The target is a SPOR domain-containing protein from Roseobacteraceae, and the sequence shown may be only one domain of it. SPOR domains are best known for binding bacterial cell-wall glycan.

Target sequence: MTPQKRIPLSLLGAATGLILASLATGAQAACYVEFKAKKDNPLQLFHEVVRIEGPCTQANARAQLQQRLARQGITLLKVMSVRDE

The binder is an antibody Fv, with its heavy chain variable domain (HC) and light chain variable domain (LC) numbered sequentially along each chain as shown.

Starting binder: VH: QVQLQESGPGLVAPSQSLSITCTVSGFSLTSYDVNWVRQPPGKGLEWLGMITPSGSTYYNSALKSRLSISKDNSKSQVFLKMNSLHTDDTARYYCARDLQDVLDYWGQGTTLTVSS VL: DIVLTQSPASLSASVGETVTITCRASGNDEPDIAWYQQKQGKSPQLLVYYDKYLYDGVPSRFSGSGSGTQYSLKINSLQPDDFGSYYCQHTRKGITTFGGGTKLEIK

The starting design sits on a face of the target that mixes greasy and basic side chains: Leu45, Leu77, Lys36 and Lys78 in strands, with Leu43 in a loop and the N-terminal stretch around Pro3 alongside. Structures and changes in binding alike are computed here; none is measured. Each round introduces one or more mutations into the best design so far, the baseline.

## Round 1: HC Asp33 and three LC tyrosines

This round combines HC D33L in CDR-H1 with LC Y49N in the framework and LC Y50H and Y55L in CDR-L2. HC Asp33 has no steady target contact. LC Tyr49 lies against target Leu43 and Leu45, Tyr50 covers Lys36, Leu45 and Leu77, and Tyr55 rests on Leu43.

The variant ranks far worse, and the baseline stands. The model no longer finds a reliable placement, so there are no new contacts to read. Losing three aromatic rings over leucines probably hurts, though the round cannot say which mutation matters most.

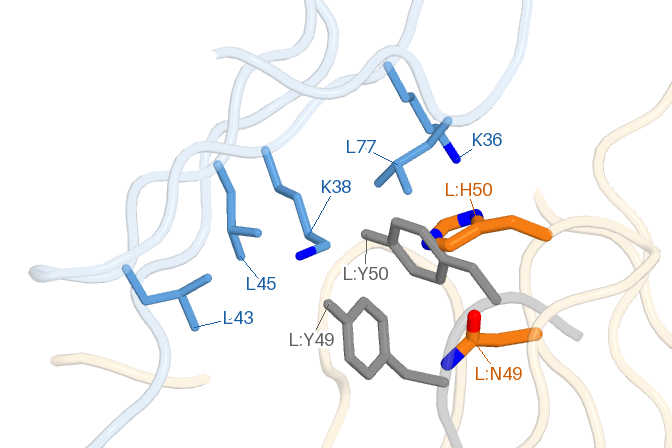
Close-up of LC Y50H and Y49N near target Lys36, Lys38, Leu43, Leu45 and Leu77, with old side chains gray, new ones orange and the target's residues blue. These views use one predicted model apiece and draw its polar contacts as dashes; a bond that most other predictions lack is treated as absent in the text.

## Round 2: HC Met50 and Gln100, LC Asp51 and Tyr53

The mutations are HC M50D (CDR-H2), HC Q100M (CDR-H3), and LC D51Y and Y53D (both CDR-L2). HC Met50 touches nothing steadily. HC Gln100 hydrogen-bonds to the backbone of target Lys5 and lies against Leu45, LC Asp51 forms a salt bridge with Lys78, and LC Tyr53 rests on Leu77.

This is a far poorer predicted binder, and the baseline is kept. Its placement on the target is again uncertain. One likely factor is that D51Y removes a negative charge paired with a lysine, but the four changes are not separated.

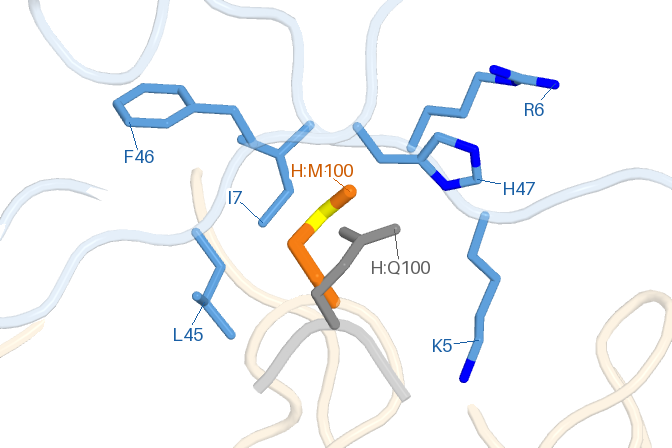
Close-up of HC Q100M with target Lys5, Arg6, Ile7, Leu45, Phe46 and His47.

## Round 3: HC Asp98

HC D98M stands alone here. Asp98 is in CDR-H3 but makes no steady contact with the target.

Predicted binding is reduced, so Asp98 stays. Met98 makes no steady contact either. Elsewhere, HC Pro53 comes to rest on target Lys5, while LC Asp32 no longer lies against Lys36. These small shifts do not clearly explain the result.

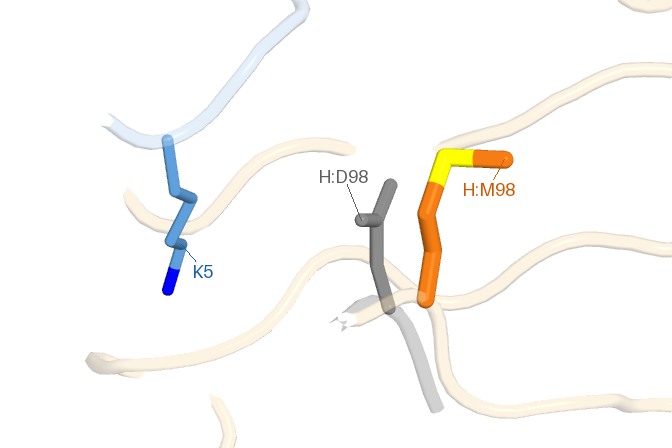
Close-up of HC D98M with target Lys5.

## Round 4: HC Tyr58

HC Y58W exchanges one aromatic residue for a larger one in CDR-H2. Tyr58 lies against target Thr2 and Pro3, near the N-terminus.

The mutation is predicted to be tolerated: the variant ranks about level, and the baseline is not replaced. Trp58 has no steady contact, which suggests that Tyr58's hold on Thr2 and Pro3 contributes little to predicted binding.

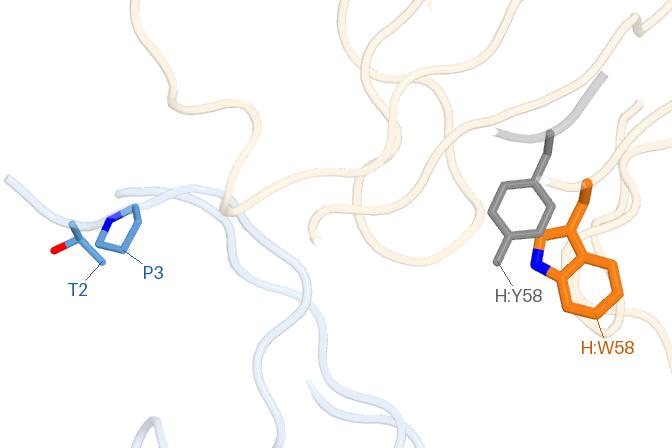
Close-up of HC Y58W with target Thr2 and Pro3.

## Round 5: HC Gln100

HC Q100V returns to CDR-H3, this time as a single change. Gln100 hydrogen-bonds to the backbone of target Lys5 and lies against Leu45.

The variant ranks better and becomes the new baseline. Val100 gives up the hydrogen bond but lies against Gln4, Leu45 and His47. The binder also shifts on the target, and HC Asp101 gains a salt bridge with Lys36. A compact greasy side chain probably suits Leu45 better than a polar one.

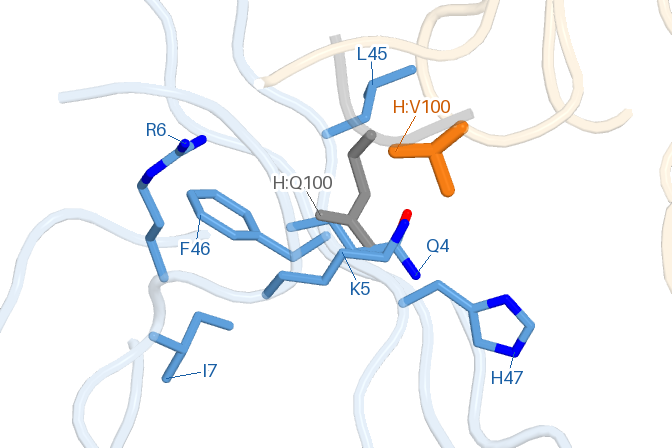
Close-up of HC Q100V with target Gln4, Lys5, Arg6, Ile7, Leu45, Phe46 and His47.

## Round 6: HC Val100 and Asp101, LC Glu30 and Pro31

HC V100R and D101N in CDR-H3 are joined by LC E30K and P31I in CDR-L1. Val100 covers Gln4, Leu45 and His47, and Asp101 pairs with Lys36. LC Glu30 and Pro31 only graze Lys78.

Together they are predicted to be damaging, and none is carried forward. Arg100 keeps only Leu45, Asn101 has no steady contact, and LC Ile31 has none either. LC Lys30 does find a salt bridge with target Glu34, and LC Tyr53 gains a hydrogen bond to the backbone of Leu77, but LC Asp32 no longer lies against Lys36. A plausible contributor is D101N, since neutral asparagine cannot form a salt bridge with Lys36.

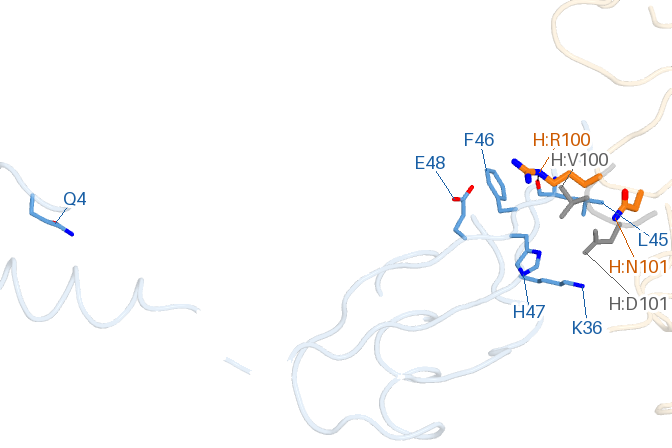
Close-up of HC V100R and D101N with target Gln4, Lys36, Leu45, Phe46, His47 and Glu48.

## Round 7: HC Pro53 and Val102, LC Arg92

The set is HC P53V (CDR-H2), HC V102N (CDR-H3) and LC R92K (CDR-L3). HC Pro53 and LC Arg92 have no steady target contact, and HC Val102 makes only a slight one with Leu45.

Predicted binding is improved, and all three mutations enter the baseline. The contacts hardly change: Asn102 still just brushes Leu45, and the other two remain without steady contact. They do not explain the gain, which cannot be assigned to any one mutation.

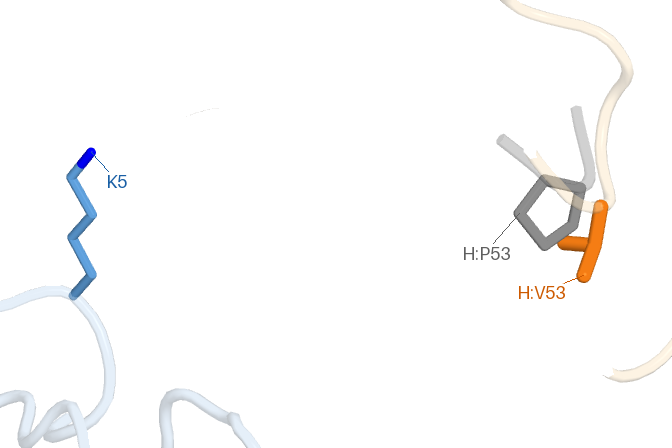
Close-up of HC P53V with target Lys5.

## Round 8: LC Glu30, Asp32 and Tyr50

LC E30F and D32Q fall in CDR-L1 and LC Y50D in CDR-L2. Glu30 makes slight contact with target Met80. Asp32 forms salt bridges with Lys36 and Lys78, and Tyr50 lies across Lys36, Leu45 and Leu77.

The variant ranks far worse, leaving the baseline as it is. No dependable placement emerges. D32Q takes away a negative charge that faces two lysines, a likely part of the loss, although Y50D also removes an aromatic ring.

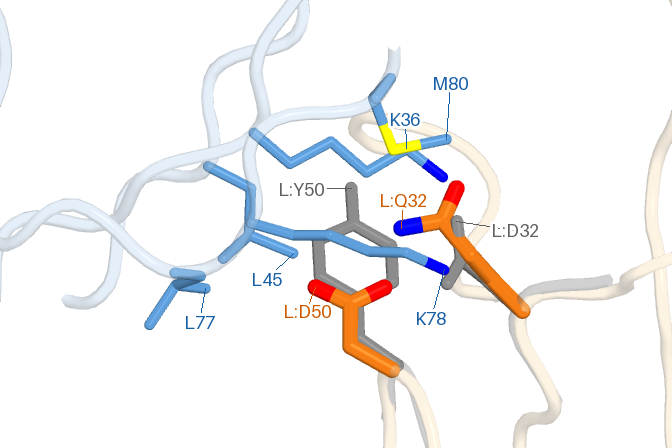
Close-up of LC D32Q and Y50D, laid onto the earlier design's pose, with target Lys36, Leu45, Leu77, Lys78 and Met80.

## Round 9: HC Val100, LC Asp32, Tyr50 and Asp56

HC V100A trims the CDR-H3 valine, which rests on target Leu45 and His47. LC D32F replaces the acid that pairs with Lys36 and Lys78, LC Y50L the tyrosine over Lys36, Leu45 and Leu77, and LC D56S an aspartate sitting close to Asp40, a like charge.

As a set, they make a far poorer predicted binder, and the baseline holds. The binder shifts. Ala100 keeps Leu45 alone, Leu50 keeps Leu77 alone, and Ser56 has no steady contact. Phe32 lies against Lys36, Lys78 and Met80, but an uncharged ring cannot replace the salt bridges, which may be part of the problem.

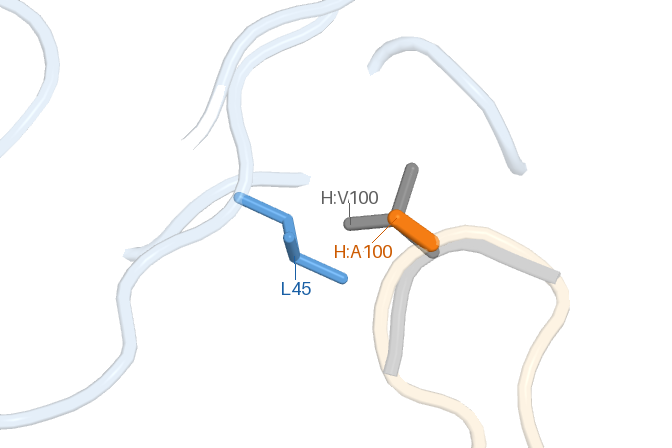
Close-up of HC V100A, with the old binder laid onto the new pose, and target Leu45.

## Round 10: HC Thr52 and Val100, LC Glu30 and Pro31

HC T52E (CDR-H2) and V100G (CDR-H3) are tried with LC E30K and P31I. HC Thr52 has no steady contact, Val100 rests on Leu45 and His47, and LC Glu30 and Pro31 graze Met80 and Lys78 respectively.

The variant ranks worse, so these mutations are dropped. Glu52 finds no steady partner, and Lys30 still only grazes Met80. As the pose shifts, Ile31 makes a backbone hydrogen bond to Lys78, and LC Asp51 gains a salt bridge with the same lysine. Gly100 barely meets Leu45; having no side chain to offer there, it is a likely but unisolated cause.

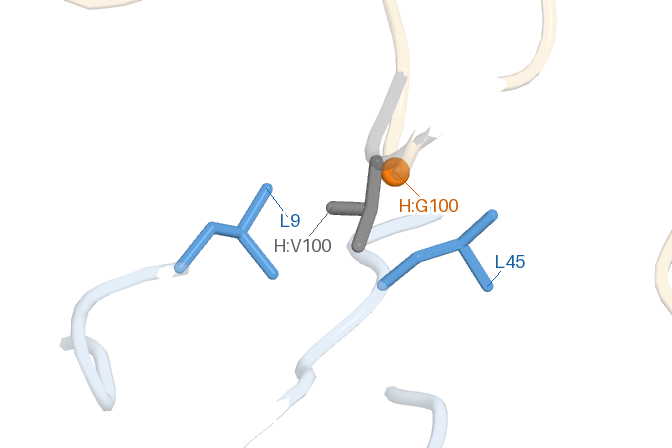
Close-up of HC V100G, with the old binder laid onto the new pose, and target Leu9 and Leu45.

## Round 11: LC Asp51

LC D51T is a single change in CDR-L2. The salt bridge that Asp51 makes with Lys78 in the starting design is absent from the current baseline, where the residue has no steady contact.

Predicted binding is essentially unchanged, and the baseline keeps Asp51. The pose shifts, yet Thr51 has no steady contact either. With no contact at stake, a neutral result is unsurprising.

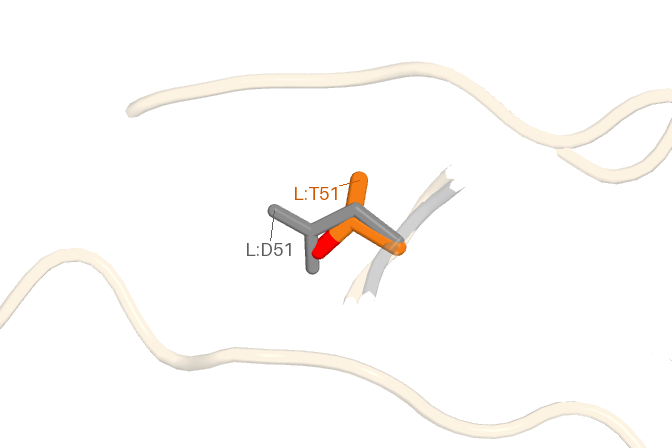
Close-up of LC D51T, with the old binder laid onto the new pose and no target residue close enough to be drawn.

## Round 12: LC Glu30, Asp51, Lys52 and Asp56

LC E30I is combined with D51T, K52N and D56E in CDR-L2. Glu30 touches Met80 lightly, Asp51 and Lys52 have no steady contact, and Asp56 sits near the like charge of Asp40.

This is a better predicted binder, and all four mutations join the baseline. Asn52 hydrogen-bonds to Lys78, and Glu56 to the backbone of Leu43. Thr51 grazes Lys78, while Ile30 has no steady contact. LC Tyr50 adds a backbone hydrogen bond to Lys78, and the side chain of LC Tyr53 one to the backbone of Leu77. Replacing a lysine near Lys78 with a neutral polar residue may help, but only D51T has been tested alone, without effect.

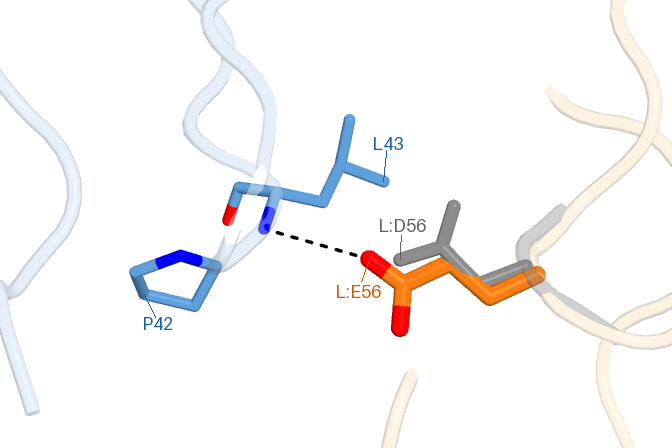
Close-up of LC D56E, with the old binder laid onto the new pose, and target Pro42 and Leu43.

## Round 13: HC Tyr32 and Asp98, LC Asn52

HC Y32F (CDR-H1), HC D98S (CDR-H3) and LC N52Q (CDR-L2) come together. HC Tyr32 rests on target Gln4, HC Asp98 has no steady contact, and LC Asn52 hydrogen-bonds to Lys78.

The combination is predicted to be highly damaging, and the baseline remains. The model offers no trustworthy pose, so the contacts cannot apportion blame. The loss of Asp98 is one suspect, because D98M also ranks worse on its own.

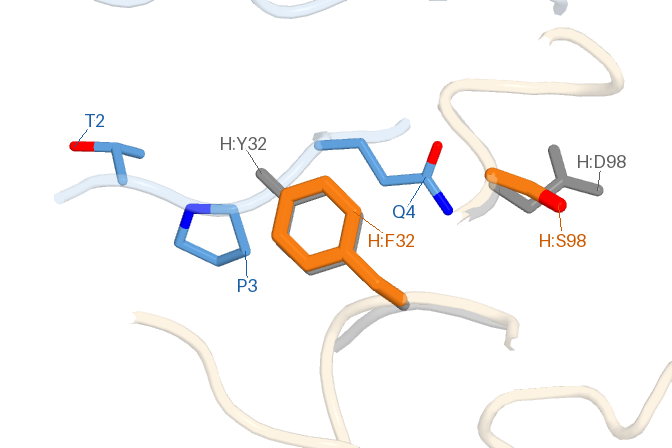
Close-up of HC Y32F and D98S, laid onto the earlier design's pose, with target Thr2, Pro3 and Gln4.

## Round 14: HC Ser31 and Leu99, LC Asp32 and Asn52

HC S31Y and L99F accompany LC D32W and N52E. HC Ser31 grazes Pro3 and Gln4, and HC Leu99 covers Leu43 and Leu45. LC Asp32 pairs with Lys36 and Lys78, and LC Asn52 hydrogen-bonds to Lys78.

Predicted binding is greatly reduced, and nothing is kept. Phe99 holds the same two leucines, Glu52 pairs with Lys78, and HC Asp101 pairs with Lys36, while Tyr31 only grazes Lys5. Trp32 lies against Lys36 and Met80. In the shifted pose, the hydrogen bonds from LC Tyr50 to Lys78 and from LC Tyr53 to Leu77 disappear. Tryptophan's lack of negative charge is a probable weakness beside the lysines.

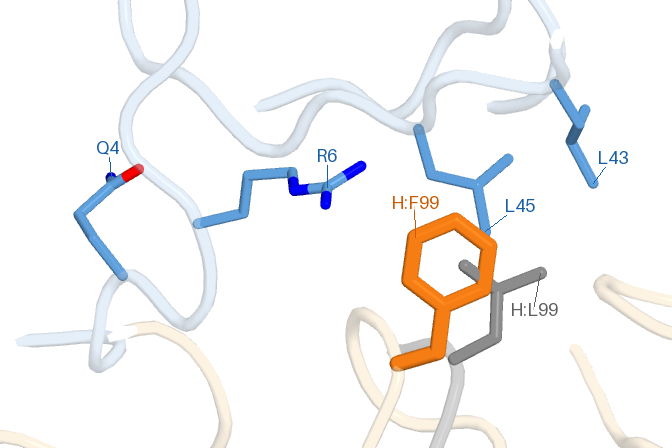
Close-up of HC L99F with target Gln4, Arg6, Leu43 and Leu45.

## Round 15: HC Ser31 and Asp98, LC Tyr53 and Tyr55

HC S31D and D98S are paired with LC Y53F and Y55L. HC Ser31 touches Pro3 and Gln4 lightly, and HC Asp98 nothing steadily. LC Tyr53 lies on Leu77 and Lys78 and hydrogen-bonds to the backbone of Leu77; LC Tyr55 rests on Leu43.

The variant ranks far worse, and the baseline is untouched. Its pose cannot be relied on. Phenylalanine has no hydroxyl with which to keep Tyr53's hydrogen bond, a possible contributor among four changes.

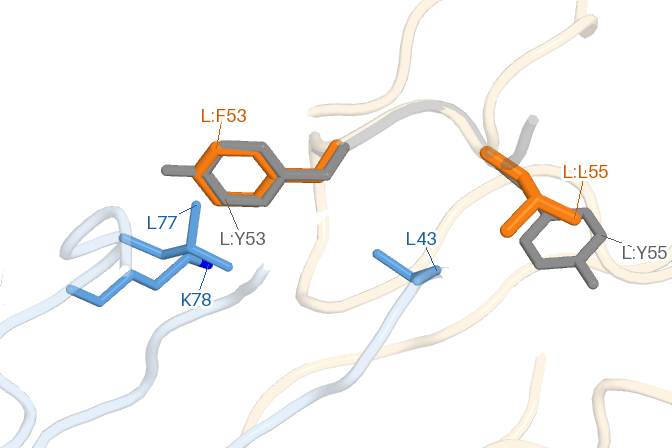
Close-up of LC Y53F and Y55L, laid onto the earlier design's pose, with target Leu43, Leu77 and Lys78.

## Round 16: HC Gly26 and Asp98, LC Tyr53

HC G26A (CDR-H1) and D98R (CDR-H3) are combined with LC Y53R. Neither HC residue has a steady target contact, whereas LC Tyr53 covers Leu77 and Lys78 and hydrogen-bonds to the backbone of Leu77.

A far poorer predicted binder results, and the baseline is retained. Once more the placement is unclear. Y53R brings a positive charge towards Lys78, where repulsion is likely, but the two HC changes may also contribute.

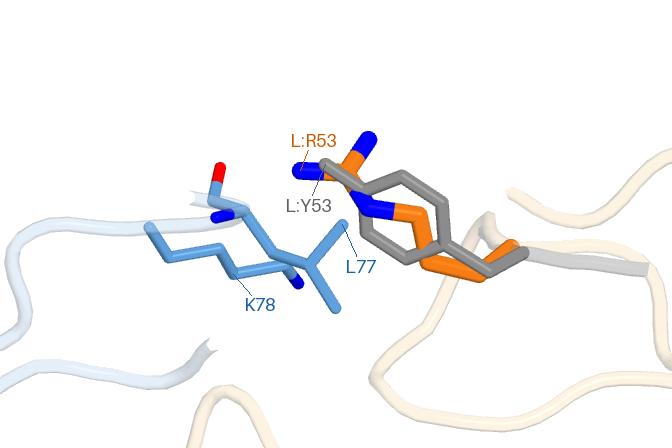
Close-up of LC Y53R, laid onto the earlier design's pose, with target Leu77 and Lys78.

## Round 17: HC Val100, LC Tyr50, Thr51 and Tyr53

HC V100F is joined by LC Y50V, T51V and Y53Q. HC Val100 rests on Gln4 and Leu45. LC Tyr50 covers Lys36, Leu45 and Leu77 and makes a backbone hydrogen bond to Lys78, Thr51 grazes Lys78, and Tyr53 holds Leu77 and Lys78.

The set ranks far worse and is not adopted. Phe100 reaches Arg6, Leu45 and His47, Gln53 hydrogen-bonds to Lys38 and still rests on Leu77, and HC Asp101 pairs with Lys36. But Val50 keeps only Leu77, HC Leu99 and LC Tyr55 both leave Leu43, and LC Asp32 loses its salt bridge with Lys78. Valine is probably too small to cover what Tyr50 covers.

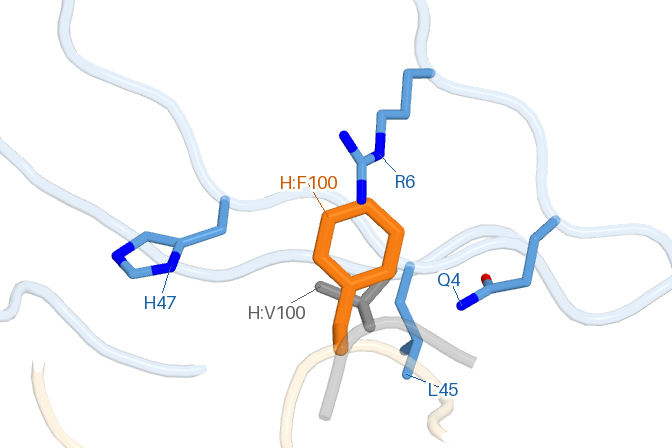
Close-up of HC V100F with target Gln4, Arg6, Leu45 and His47.

## The best design

The overall best is the round 12 design, which ranks far better than the start. It carries HC P53V, Q100V and V102N, and LC E30I, D51T, K52N, D56E and R92K.

Final binder: VH: QVQLQESGPGLVAPSQSLSITCTVSGFSLTSYDVNWVRQPPGKGLEWLGMITVSGSTYYNSALKSRLSISKDNSKSQVFLKMNSLHTDDTARYYCARDLVDNLDYWGQGTTLTVSS VL: DIVLTQSPASLSASVGETVTITCRASGNDIPDIAWYQQKQGKSPQLLVYYTNYLYEGVPSRFSGSGSGTQYSLKINSLQPDDFGSYYCQHTKKGITTFGGGTKLEIK

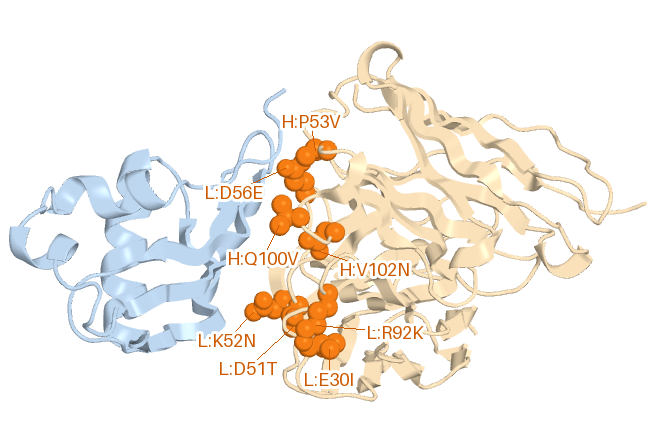
The whole final complex, target pale blue and binder pale orange, with the side chains that differ from the start as orange spheres.

## What this target wants from a binder

The predictions favor a greasy and aromatic core with acids placed to meet the lysines. At HC 100, valine is the best choice seen: it beats glutamine in a direct test, while arginine, alanine, glycine, phenylalanine and methionine appear only in losing combinations. HC Leu99 covers Leu43 and Leu45, and phenylalanine there is untested alone.

LC Tyr49, Tyr50, Tyr53 and Tyr55 cover the leucines and the lysines beside them. Every replacement tried falls in a far worse set, so keeping them is the cautious choice, though no single tyrosine is proven essential. LC 32 favors aspartate, facing Lys36 and Lys78; glutamine, phenylalanine and tryptophan all occur in far worse sets.

LC Asn52 and Glu56 add polar contacts in the best design, but their separate value is unknown. HC Asp98 merits keeping despite having no steady contact, since D98M alone is predicted to be damaging. HC 58 and LC 51 look more forgiving, at least to tryptophan and threonine respectively.

What to avoid, as far as these predictions go, is stripping several tyrosines at once, removing the acid at LC 32, or turning a positive charge towards Lys36 and Lys78.